# Mutating a minibinder against an SseB N-terminal domain

The binder covered the edge of a β-sheet in its target, an SseB protein N-terminal domain-containing protein from Chloroflexales. This surface comprised an exposed strand, the adjoining sheet face and a neighbouring helix. All structures and outcomes described here were computed, not measured.

Target sequence: MQWLDSPQAIQLPSAEVTTLMRQALTTFVLRRSAMIAALPPLSLIATPTRSSSDLTYVLFENIDGNTQRQYIITIQEESPSSWRMIVNAAPPVVGKMLLSVGKVQSFVAHFNHTGEARFEGIPVDMIFNPDEPDLEFAVLRP

Starting binder, 93 residues: SKEQKEILKEFRKFSRKIRKKKPPKLRKNVNRLLVVRVKDKEKGILEFTLFILVDGRELKKISEEAKSFEEFLEEARDEYFEAVDEFVEEAKQ

Co-folded model of the target and the binder:
């Protein structure tokens, strides 16, 4: 199942995604190779019978060198097949978080007043499949 | 979950301590990635794997079993700072 049915999904030409990335307040990339190096194979992560209480949890920190604002991305399991991604900005930022995969799949989440933006219902395959492009993030103006 | 929120809190505290030691000239593309796995649910043993990345390239990987992130940090802290110091010295060349 592709995440294209998500209310957070947006359909943008790849050239427009590139333009948004250039205009972003900050951008960063989370490489799949880094996430996968410490995790079991995708087939074990995605096993339908696995207990949801089994913790698999990824935190990625990026610090914007110009503003010194910290962004922490938490990737956490809701179920074996469905994950969520939570971005915390400290201090809080006004705007949106764009998530792009290969500049052909794009998703948007808005930062709330505490500096949190959430992506929900993400298929496990989108996060942990080593054959997919890296996860690109852009903090966009409102 | 409550456990995940506690790990996030401790990771943020760790980040603040590291920034106090970070050289002013360290490149903006230094990132940290923490992966947490359940190793033994009944004994409460987790595996923590901390990566230090520079421009997406692994500089250092520290992996330890522990019951909490704080316990992990007690074992990993000196190794982490040694790796940062080595990177800074290398970058001056």
């Amino acid at each position: 199942m592709q995440w294209l049915d998500s209310p957070q999904a947006i359909q943008l030409p790849s050239a427009e995604v590139t333009t948004l990335m250039r205009q972003a307040l900050t951008t960063f990339v989370l490489r799949r190779s880094a996430m996968i190096a410490a995790l079991p194979p995708l087939s074990l992560i995605a096993t339908p019978t696995r207990s949801s209480s089994d913790l698999t949890y990824v935190l990625f920190e990026n610090i914007d060198g110009n503003t010194q604002r910290q962004y922490i991305i938490t990737i956490q399991e809701e179920s074996p097949s469905s994950w969520r991604m939570i971005v915390n900005a400290a201090p809080p930022v006004v705007g949106k978080m764009l998530l792009s995969v290969g500049k052909v799949q794009s998703f948007v989440a808005h930062f709330n007043h505490t500096g949190e933006a959430r992506f929900e219902g993400i298929p496990v395959d989108m996060i942990f499949n080593p054959d997919e492009p890296d996860l690109e993030f852009a903090v966009l103006r409102p | 979950s409550k456990e995940q929120k506690e790990i996030l809190k401790e990771f943020r505290k760790f980040s603040r301590k590291i920034r106090k030691k970070k050289p002013p000239k360290l490149r903006k593309n230094v990132n940290r990635l923490l992966v947490v796995r359940v190793k033994d649910k009944e004994k409460g043993i987790l595996e923590f794997t901390l990566f230090i990345l520079v421009d997406g390239r692994e500089l250092k990987k520290i992996s330890e079993e522990a019951k909490s992130f704080e316990e992990f940090l007690e074992e990993a802290r000196d190794e982490y700072f040694e790796a940062v110091d080595e990177f800074v010295e290398e970058a001056k060349q």

The binder's first strand paired with the target's edge strand, from Tyr57 to Glu61. Its first helix lay across target Tyr57, Leu59 and Ile72, while its second strand met target Ala34, Ala37 and Ala38. Each mutant was made from the current lead, initially the starting binder, and compared with it. Below, residues belong to the binder unless marked as the target's.

## Arg32→Val, Leu33→Trp, Leu34→Asn and Val35→Ala

These mutations fell in the first strand. Arg32 and Leu34 made backbone hydrogen bonds to target Glu61 and Leu59, respectively, and Arg32 also formed a salt bridge with that glutamate. Leu33 and Val35 touched a hydrophobic patch including target Ala34, Ala38, Val58 and Phe60.

With all four applied, predicted binding was greatly reduced, and the mutant was discarded. It could not be placed reliably on the target, so its contacts were unknown. Rewriting so much of the strand probably disrupted both pairing and packing.

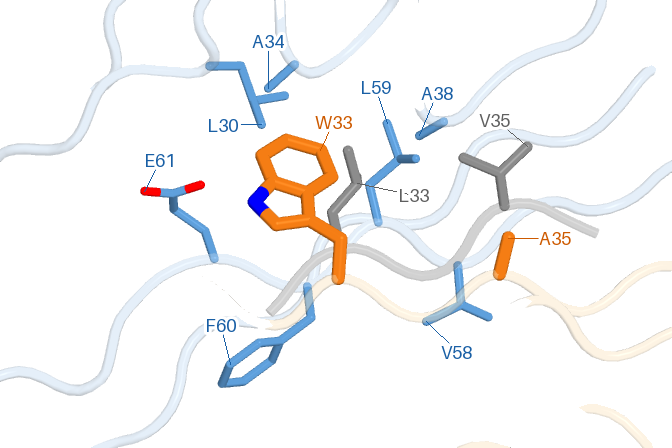
Leu33→Trp and Val35→Ala near target Ala34, Ala38, Val58 and Phe60, with old side chains gray, new ones orange and target residues blue. Dashes in these pictures mark polar contacts in a single prediction; a bond that most other predictions lack is treated as absent in the text.

## Gln4→Leu

Gln4, early in the first helix, rested against target Tyr57.

Set against the current lead, the mutant was a stronger predicted binder and replaced it. Leu4 kept the tyrosine contact and also reached target Thr74, while Ser1 gained a hydrogen bond to the tyrosine. A nonpolar side chain probably covered the aromatic ring and the threonine methyl group better than a polar amide had.

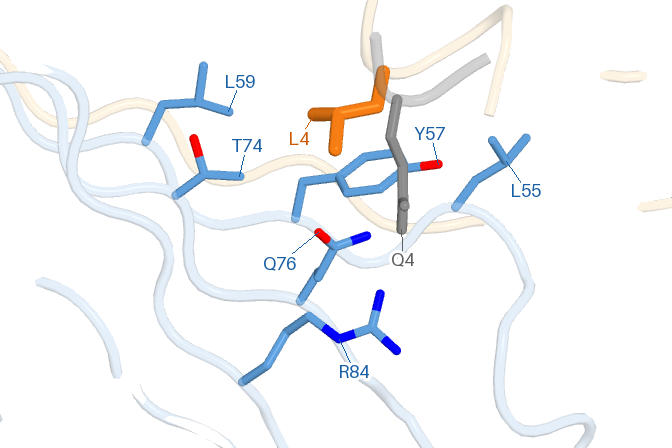
Gln4→Leu beside target Tyr57 and Thr74.

## Leu33→Ile and Leu34→Phe

In the current lead, Leu33 nestled among target Leu30, Ala34, Met35 and Phe60, and Leu34 paired through its backbone with target Leu59.

Modelling suggested much poorer binding, and neither mutation was kept. Phe34 retained the pairing, but Ile33 exchanged target Leu30 and Met35 for Ala38, and Val36 lost its packing against target Tyr57. Either isoleucine's branching near the backbone or phenylalanine's bulk may have unsettled the strand.

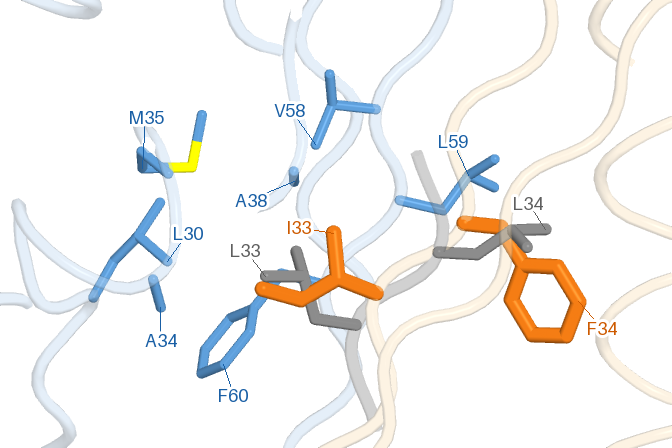
Leu33→Ile and Leu34→Phe near target Leu30, Met35, Leu59 and Phe60.

## Arg32→Leu and Arg37→Gln

Both arginines lay in the first strand, Arg32 forming its salt bridge with target Glu61 and Arg37 leaning on target Pro40.

Predicted binding improved, and this mutant became the current lead. Leu32 gave up the salt bridge but kept the backbone bond and packed against target Ile63, with which Val30 now also paired. Gln37 only grazed the target. Nonpolar contact and longer strand pairing plausibly outweighed the lost ion pair, although the two mutations were not tested separately.

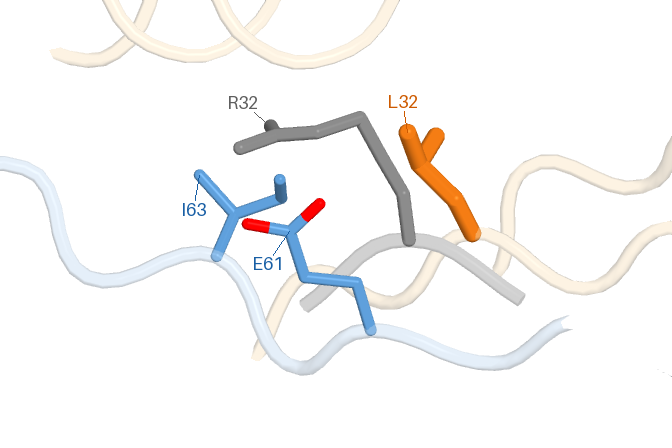
Arg32→Leu beside target Glu61 and Ile63.

## Arg27→Lys, Lys28→His, Asn31→Ser and Val38→Gln

Loop residues Arg27 and Lys28 had no lasting target contact. In the first strand, Asn31 touched target Phe60 and hydrogen-bonded to target Asn62, while Val38 paired with the backbone of target Leu55.

With these mutations, binding was predicted to be enhanced, and all four were carried forward. Lys27 and His28 remained free, Ser31 lay against its predecessor's partners, and Gln38 kept the backbone bond. Elsewhere, Arg19 gained a salt bridge to target Asp64 and hydrogen bonds to the backbone of target Asn62 and Asn66. Better engagement of this loop may have helped, but no single mutation could be credited.

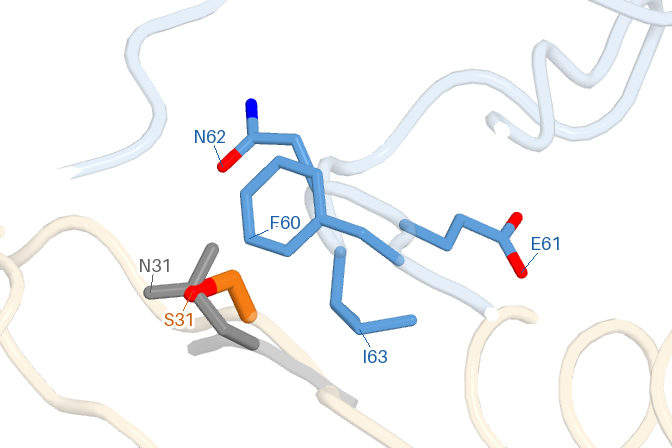
Asn31→Ser beside target Phe60 and Asn62.

## Lys20→Ala

Lys20, in the first helix, had no steady partner on the target.

The mutant was a roughly equivalent binder in the predictions, so the current lead stood. Ala20 made no contact either, although neighbouring Arg19 now touched target Ile63. The lysine apparently contributed little to the interface.

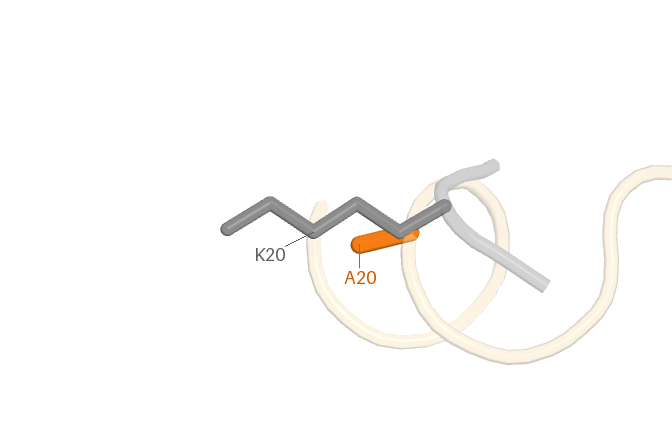
Lys20→Ala, with no target residue close enough to be drawn.

## Val30→Met, Gln37→Arg, Phe51→Met and Leu53→Gln

Val30 paired with and packed against target Ile63, and Gln37 brushed target Pro40. In the second strand, Phe51 covered target Ala38, while Leu53 skimmed target Ala34 and Phe60.

Modelling suggested essentially unchanged binding, and the mutations were not adopted. Met30 kept only the backbone bond, Arg37 returned to target Pro40, Met51 met target Ala34 and Ala37, and Gln53 stayed marginal. Arg19 lost its recently formed bonds, while Leu8 and Ile18 gained hydrophobic contacts. Gains and losses may have cancelled.

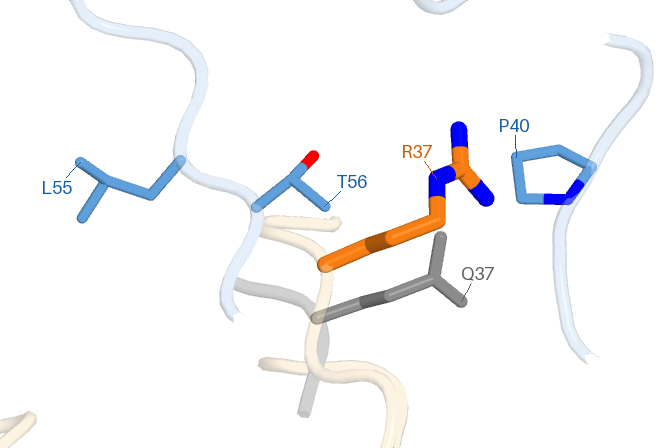
Gln37→Arg near target Pro40, Leu55 and Thr56.

## Glu3→Leu

Glu3, near the start of the first helix, made no persistent target contact.

Predicted binding was preserved at about the same level, and the current lead was retained. Leu3 reached target Tyr57, but Leu4 and Val36 already covered that residue, perhaps leaving little to gain.

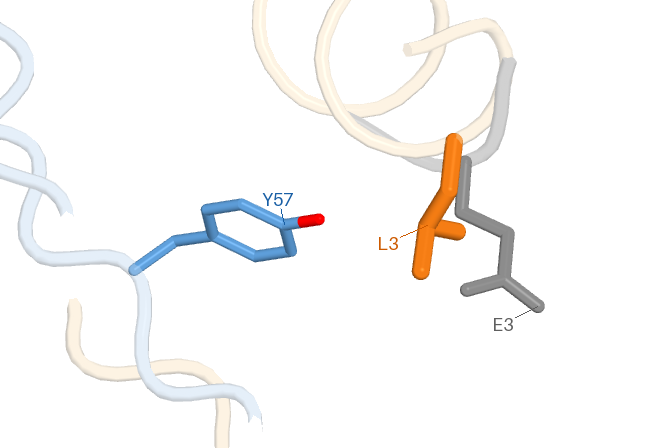
Glu3→Leu beside target Tyr57.

## Leu4→Gln, Lys22→Leu, Leu33→Val and Gln38→Lys

Leu4 lay against target Tyr57 and Thr74, and loop residue Lys22 grazed target Gly65. Leu33 touched target Val58 and Phe60, and Gln38 paired with target Leu55.

With these changes, predicted binding was reduced, and the mutant was rejected. Gln4 hydrogen-bonded to target Gln76 but lost Thr74, and Leu22 found no partner. Val33 traded target Val58 for Ala38, and Lys38 lost the backbone pairing. Undoing the favourable Gln4→Leu mutation probably contributed, though the strand changes could also have mattered.

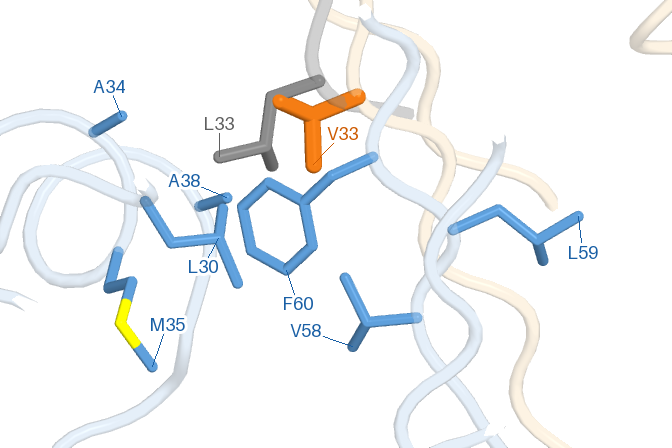
Leu33→Val near target Ala38, Val58 and Phe60.

## Ser15→Met and Lys22→Arg

From the first helix, Ser15 hydrogen-bonded to target Glu61 and Gln70. Lys22 made only its glancing contact with target Gly65.

The mutant was a far weaker predicted binder and was set aside. Met15 packed against target Glu61 and Ile63 without replacing the hydrogen bonds, and Arg22 had no stable contact. Phe11 also lost target Ile72, and Arg19 lost its salt bridge to target Asp64. A bulky methionine in a small polar site seemed the likelier cause, possibly by displacing the helix.

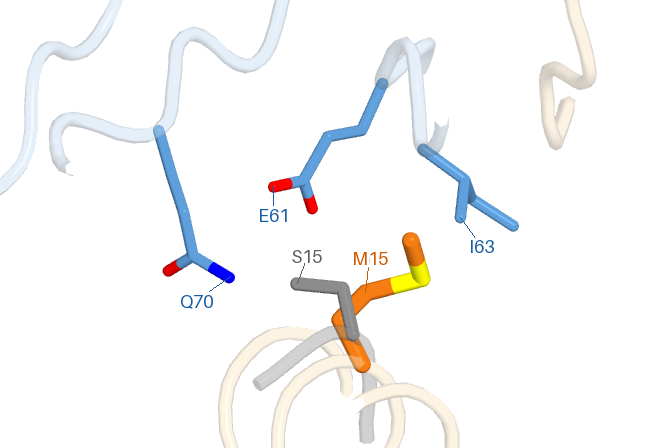
Ser15→Met among target Glu61, Ile63 and Gln70.

## Gln38→His

Gln38 ended the strand pairing with a backbone bond to target Leu55.

Modelling suggested about the same binding, so the glutamine stayed. His38 bonded instead to the backbone of target Ser53, and Lys41 gained a salt bridge with target Asp54. This end of the interface apparently accepted alternative polar arrangements.

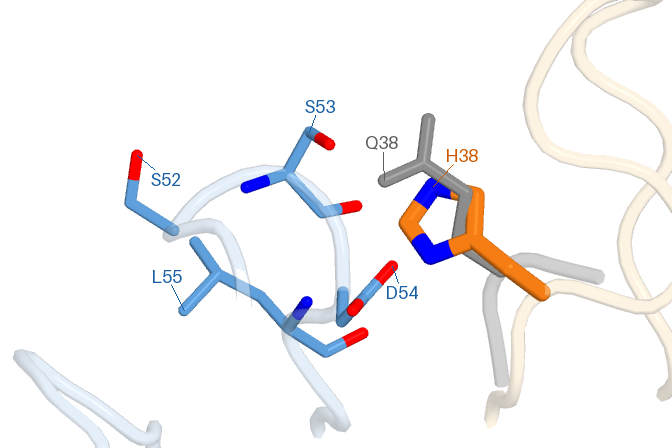
Gln38→His near target Ser53, Asp54 and Leu55.

## Leu8→Glu, Lys22→Arg, Leu53→Tyr and Asp55→Leu

Leu8, in the first helix, packed against target Ile72. Lys22 and Leu53 made only light contacts, and the backbone of loop residue Asp55 hydrogen-bonded to target Arg31.

Predicted binding was severely impaired, and none of the mutations was kept. Glu8 left target Ile72 for Leu59, Leu55 lost contact, and Arg19 lost its bonds to the target loop. Arg22 and Tyr53 settled against target Gly65 and Ala34, respectively. Placing a carboxylate on a hydrophobic face was a plausible cost, though it was not isolated.

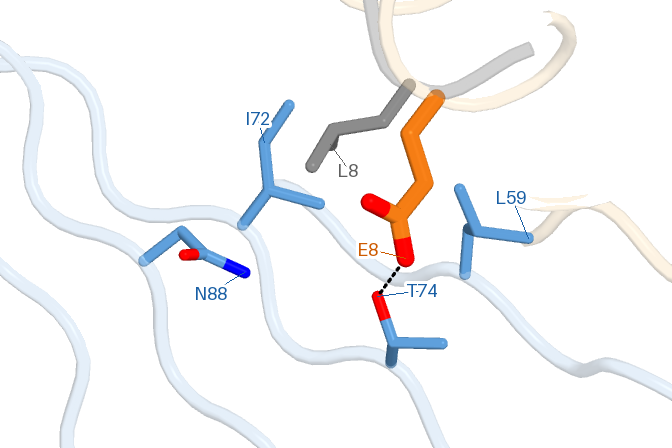
Leu8→Glu near target Leu59 and Ile72.

## Arg19→Gln, Leu33→Trp, Leu34→Ser and Gln38→Tyr

Arg19 formed salt bridges with target Glu61 and Asp64. Leu33 touched target Val58 and Phe60, while Leu34 and Gln38 paired with target Leu59 and Leu55, respectively.

With all four applied, binding was expected to be greatly reduced, and the current lead stood. Gln19 hydrogen-bonded to target Glu61 but could form no salt bridge. Trp33 spread across the hydrophobic patch as far as target Ile75, yet Ser34 and Tyr38 lost their backbone bonds. The tryptophan's broad contact may have come at the expense of strand pairing.

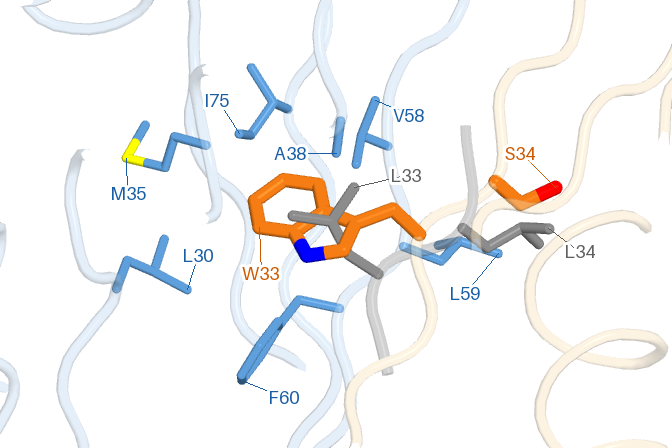
Leu33→Trp and Leu34→Ser near target Val58, Leu59, Phe60 and Ile75.

## Phe11→Leu and Leu32→Asn

Phe11, in the first helix, covered target Leu59 and Ile72. Leu32 paired with target Glu61 and packed against target Ile63.

This mutant was a much weaker predicted binder and was dropped. Leu11 touched the same residues with a smaller side chain. Asn32 kept the pairing and added a hydrogen bond to target Glu61, but lost Ile63, and the salt bridge from Arg19 to target Asp64 disappeared. Reduced hydrophobic burial at either site could have been responsible.

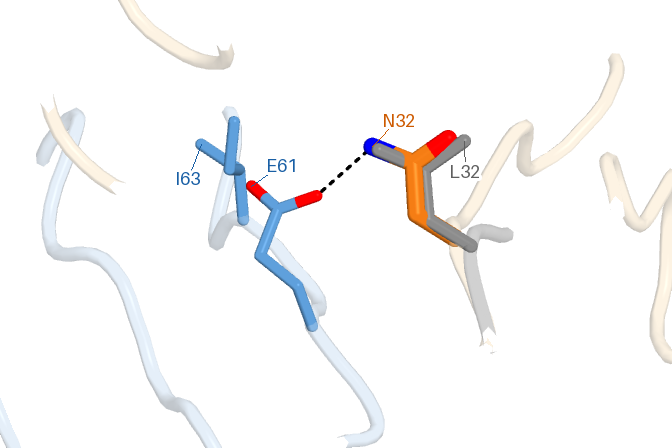
Leu32→Asn beside target Glu61 and Ile63.

## Ser1→Asp

The N-terminal Ser1 only brushed target Tyr57.

Modelling suggested little change in binding, and the serine was retained. Asp1 lightly touched target Tyr57 and Gln76, probably remaining too peripheral for its charge to matter.

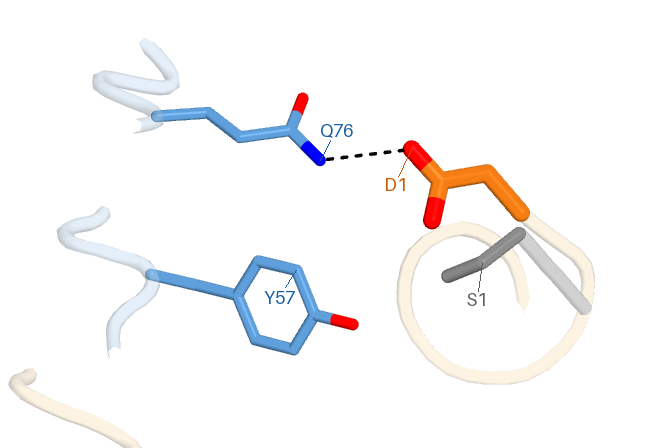
Ser1→Asp near target Tyr57 and Gln76.

## Arg16→Leu and Leu33→Tyr

Arg16, in the first helix, lay along target Gln70, and Leu33 rested on target Val58 and Phe60.

Predicted binding was strongly impaired, and the mutant was rejected. Leu16 lost contact, Tyr33 exchanged target Val58 for Ala34, and Arg19 let go of target Asp64, Asn66 and Gln70. The large, polar-tipped ring may have suited the patch poorly, although removing Arg16 could also have loosened the helix.

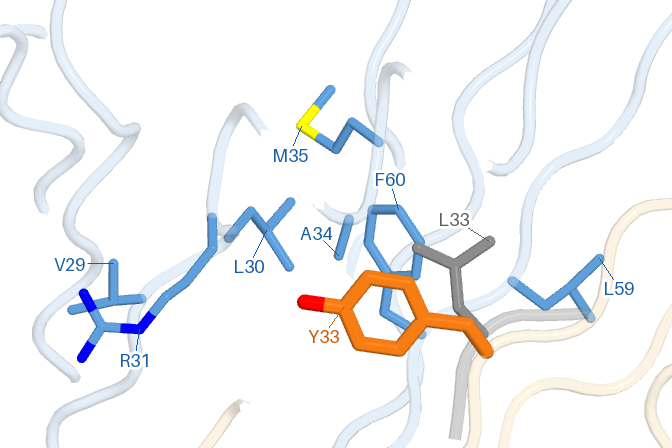
Leu33→Tyr near target Leu30, Ala34, Met35 and Phe60.

## The final design

The best design carried Gln4→Leu, Arg27→Lys, Lys28→His, Asn31→Ser, Arg32→Leu, Arg37→Gln and Val38→Gln. It was predicted to bind far better than the starting binder, with a confidently modelled interface.

Final sequence: SKELKEILKEFRKFSRKIRKKKPPKLKHNVSLLLVVQQKDKEKGILEFTLFILVDGRELKKISEEAKSFEEFLEEARDEYFEAVDEFVEEAKQ

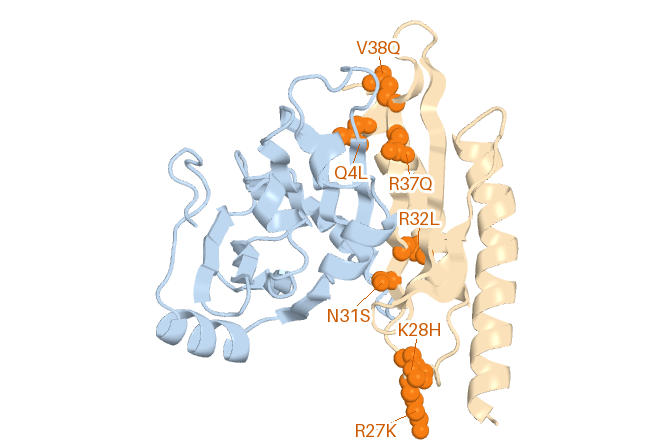
The final complex, with the target pale blue, the binder pale orange and side chains that differ from the start as orange spheres.

## What this target wants from a binder

The predictions favoured a continuous paired strand, with binder positions 30, 32, 34, 36 and 38 bonded to the backbone of target Ile63, Glu61, Leu59, Tyr57 and Leu55, respectively. Leucine suited position 32, beside target Ile63, and positions 33 and 34. Every mutant that replaced Leu33 fared worse, with or without a change at Leu34, although all carried other mutations.

On the helix, the predictions favoured hydrophobic Leu4, Leu8 and Phe11 over target Tyr57, Thr74, Ile72 and Leu59, followed by a small hydrogen-bonding Ser15 and basic Arg19 near target Glu61 and Asp64. Only the preference at position 4 rested on a single mutation. Positions 1, 3, 20 and 38 tolerated individual substitutions without predicted gain.

The changes to avoid appeared to be charge on the hydrophobic face, bulk at position 15, and large side chains that add contacts while disturbing the strand pairing.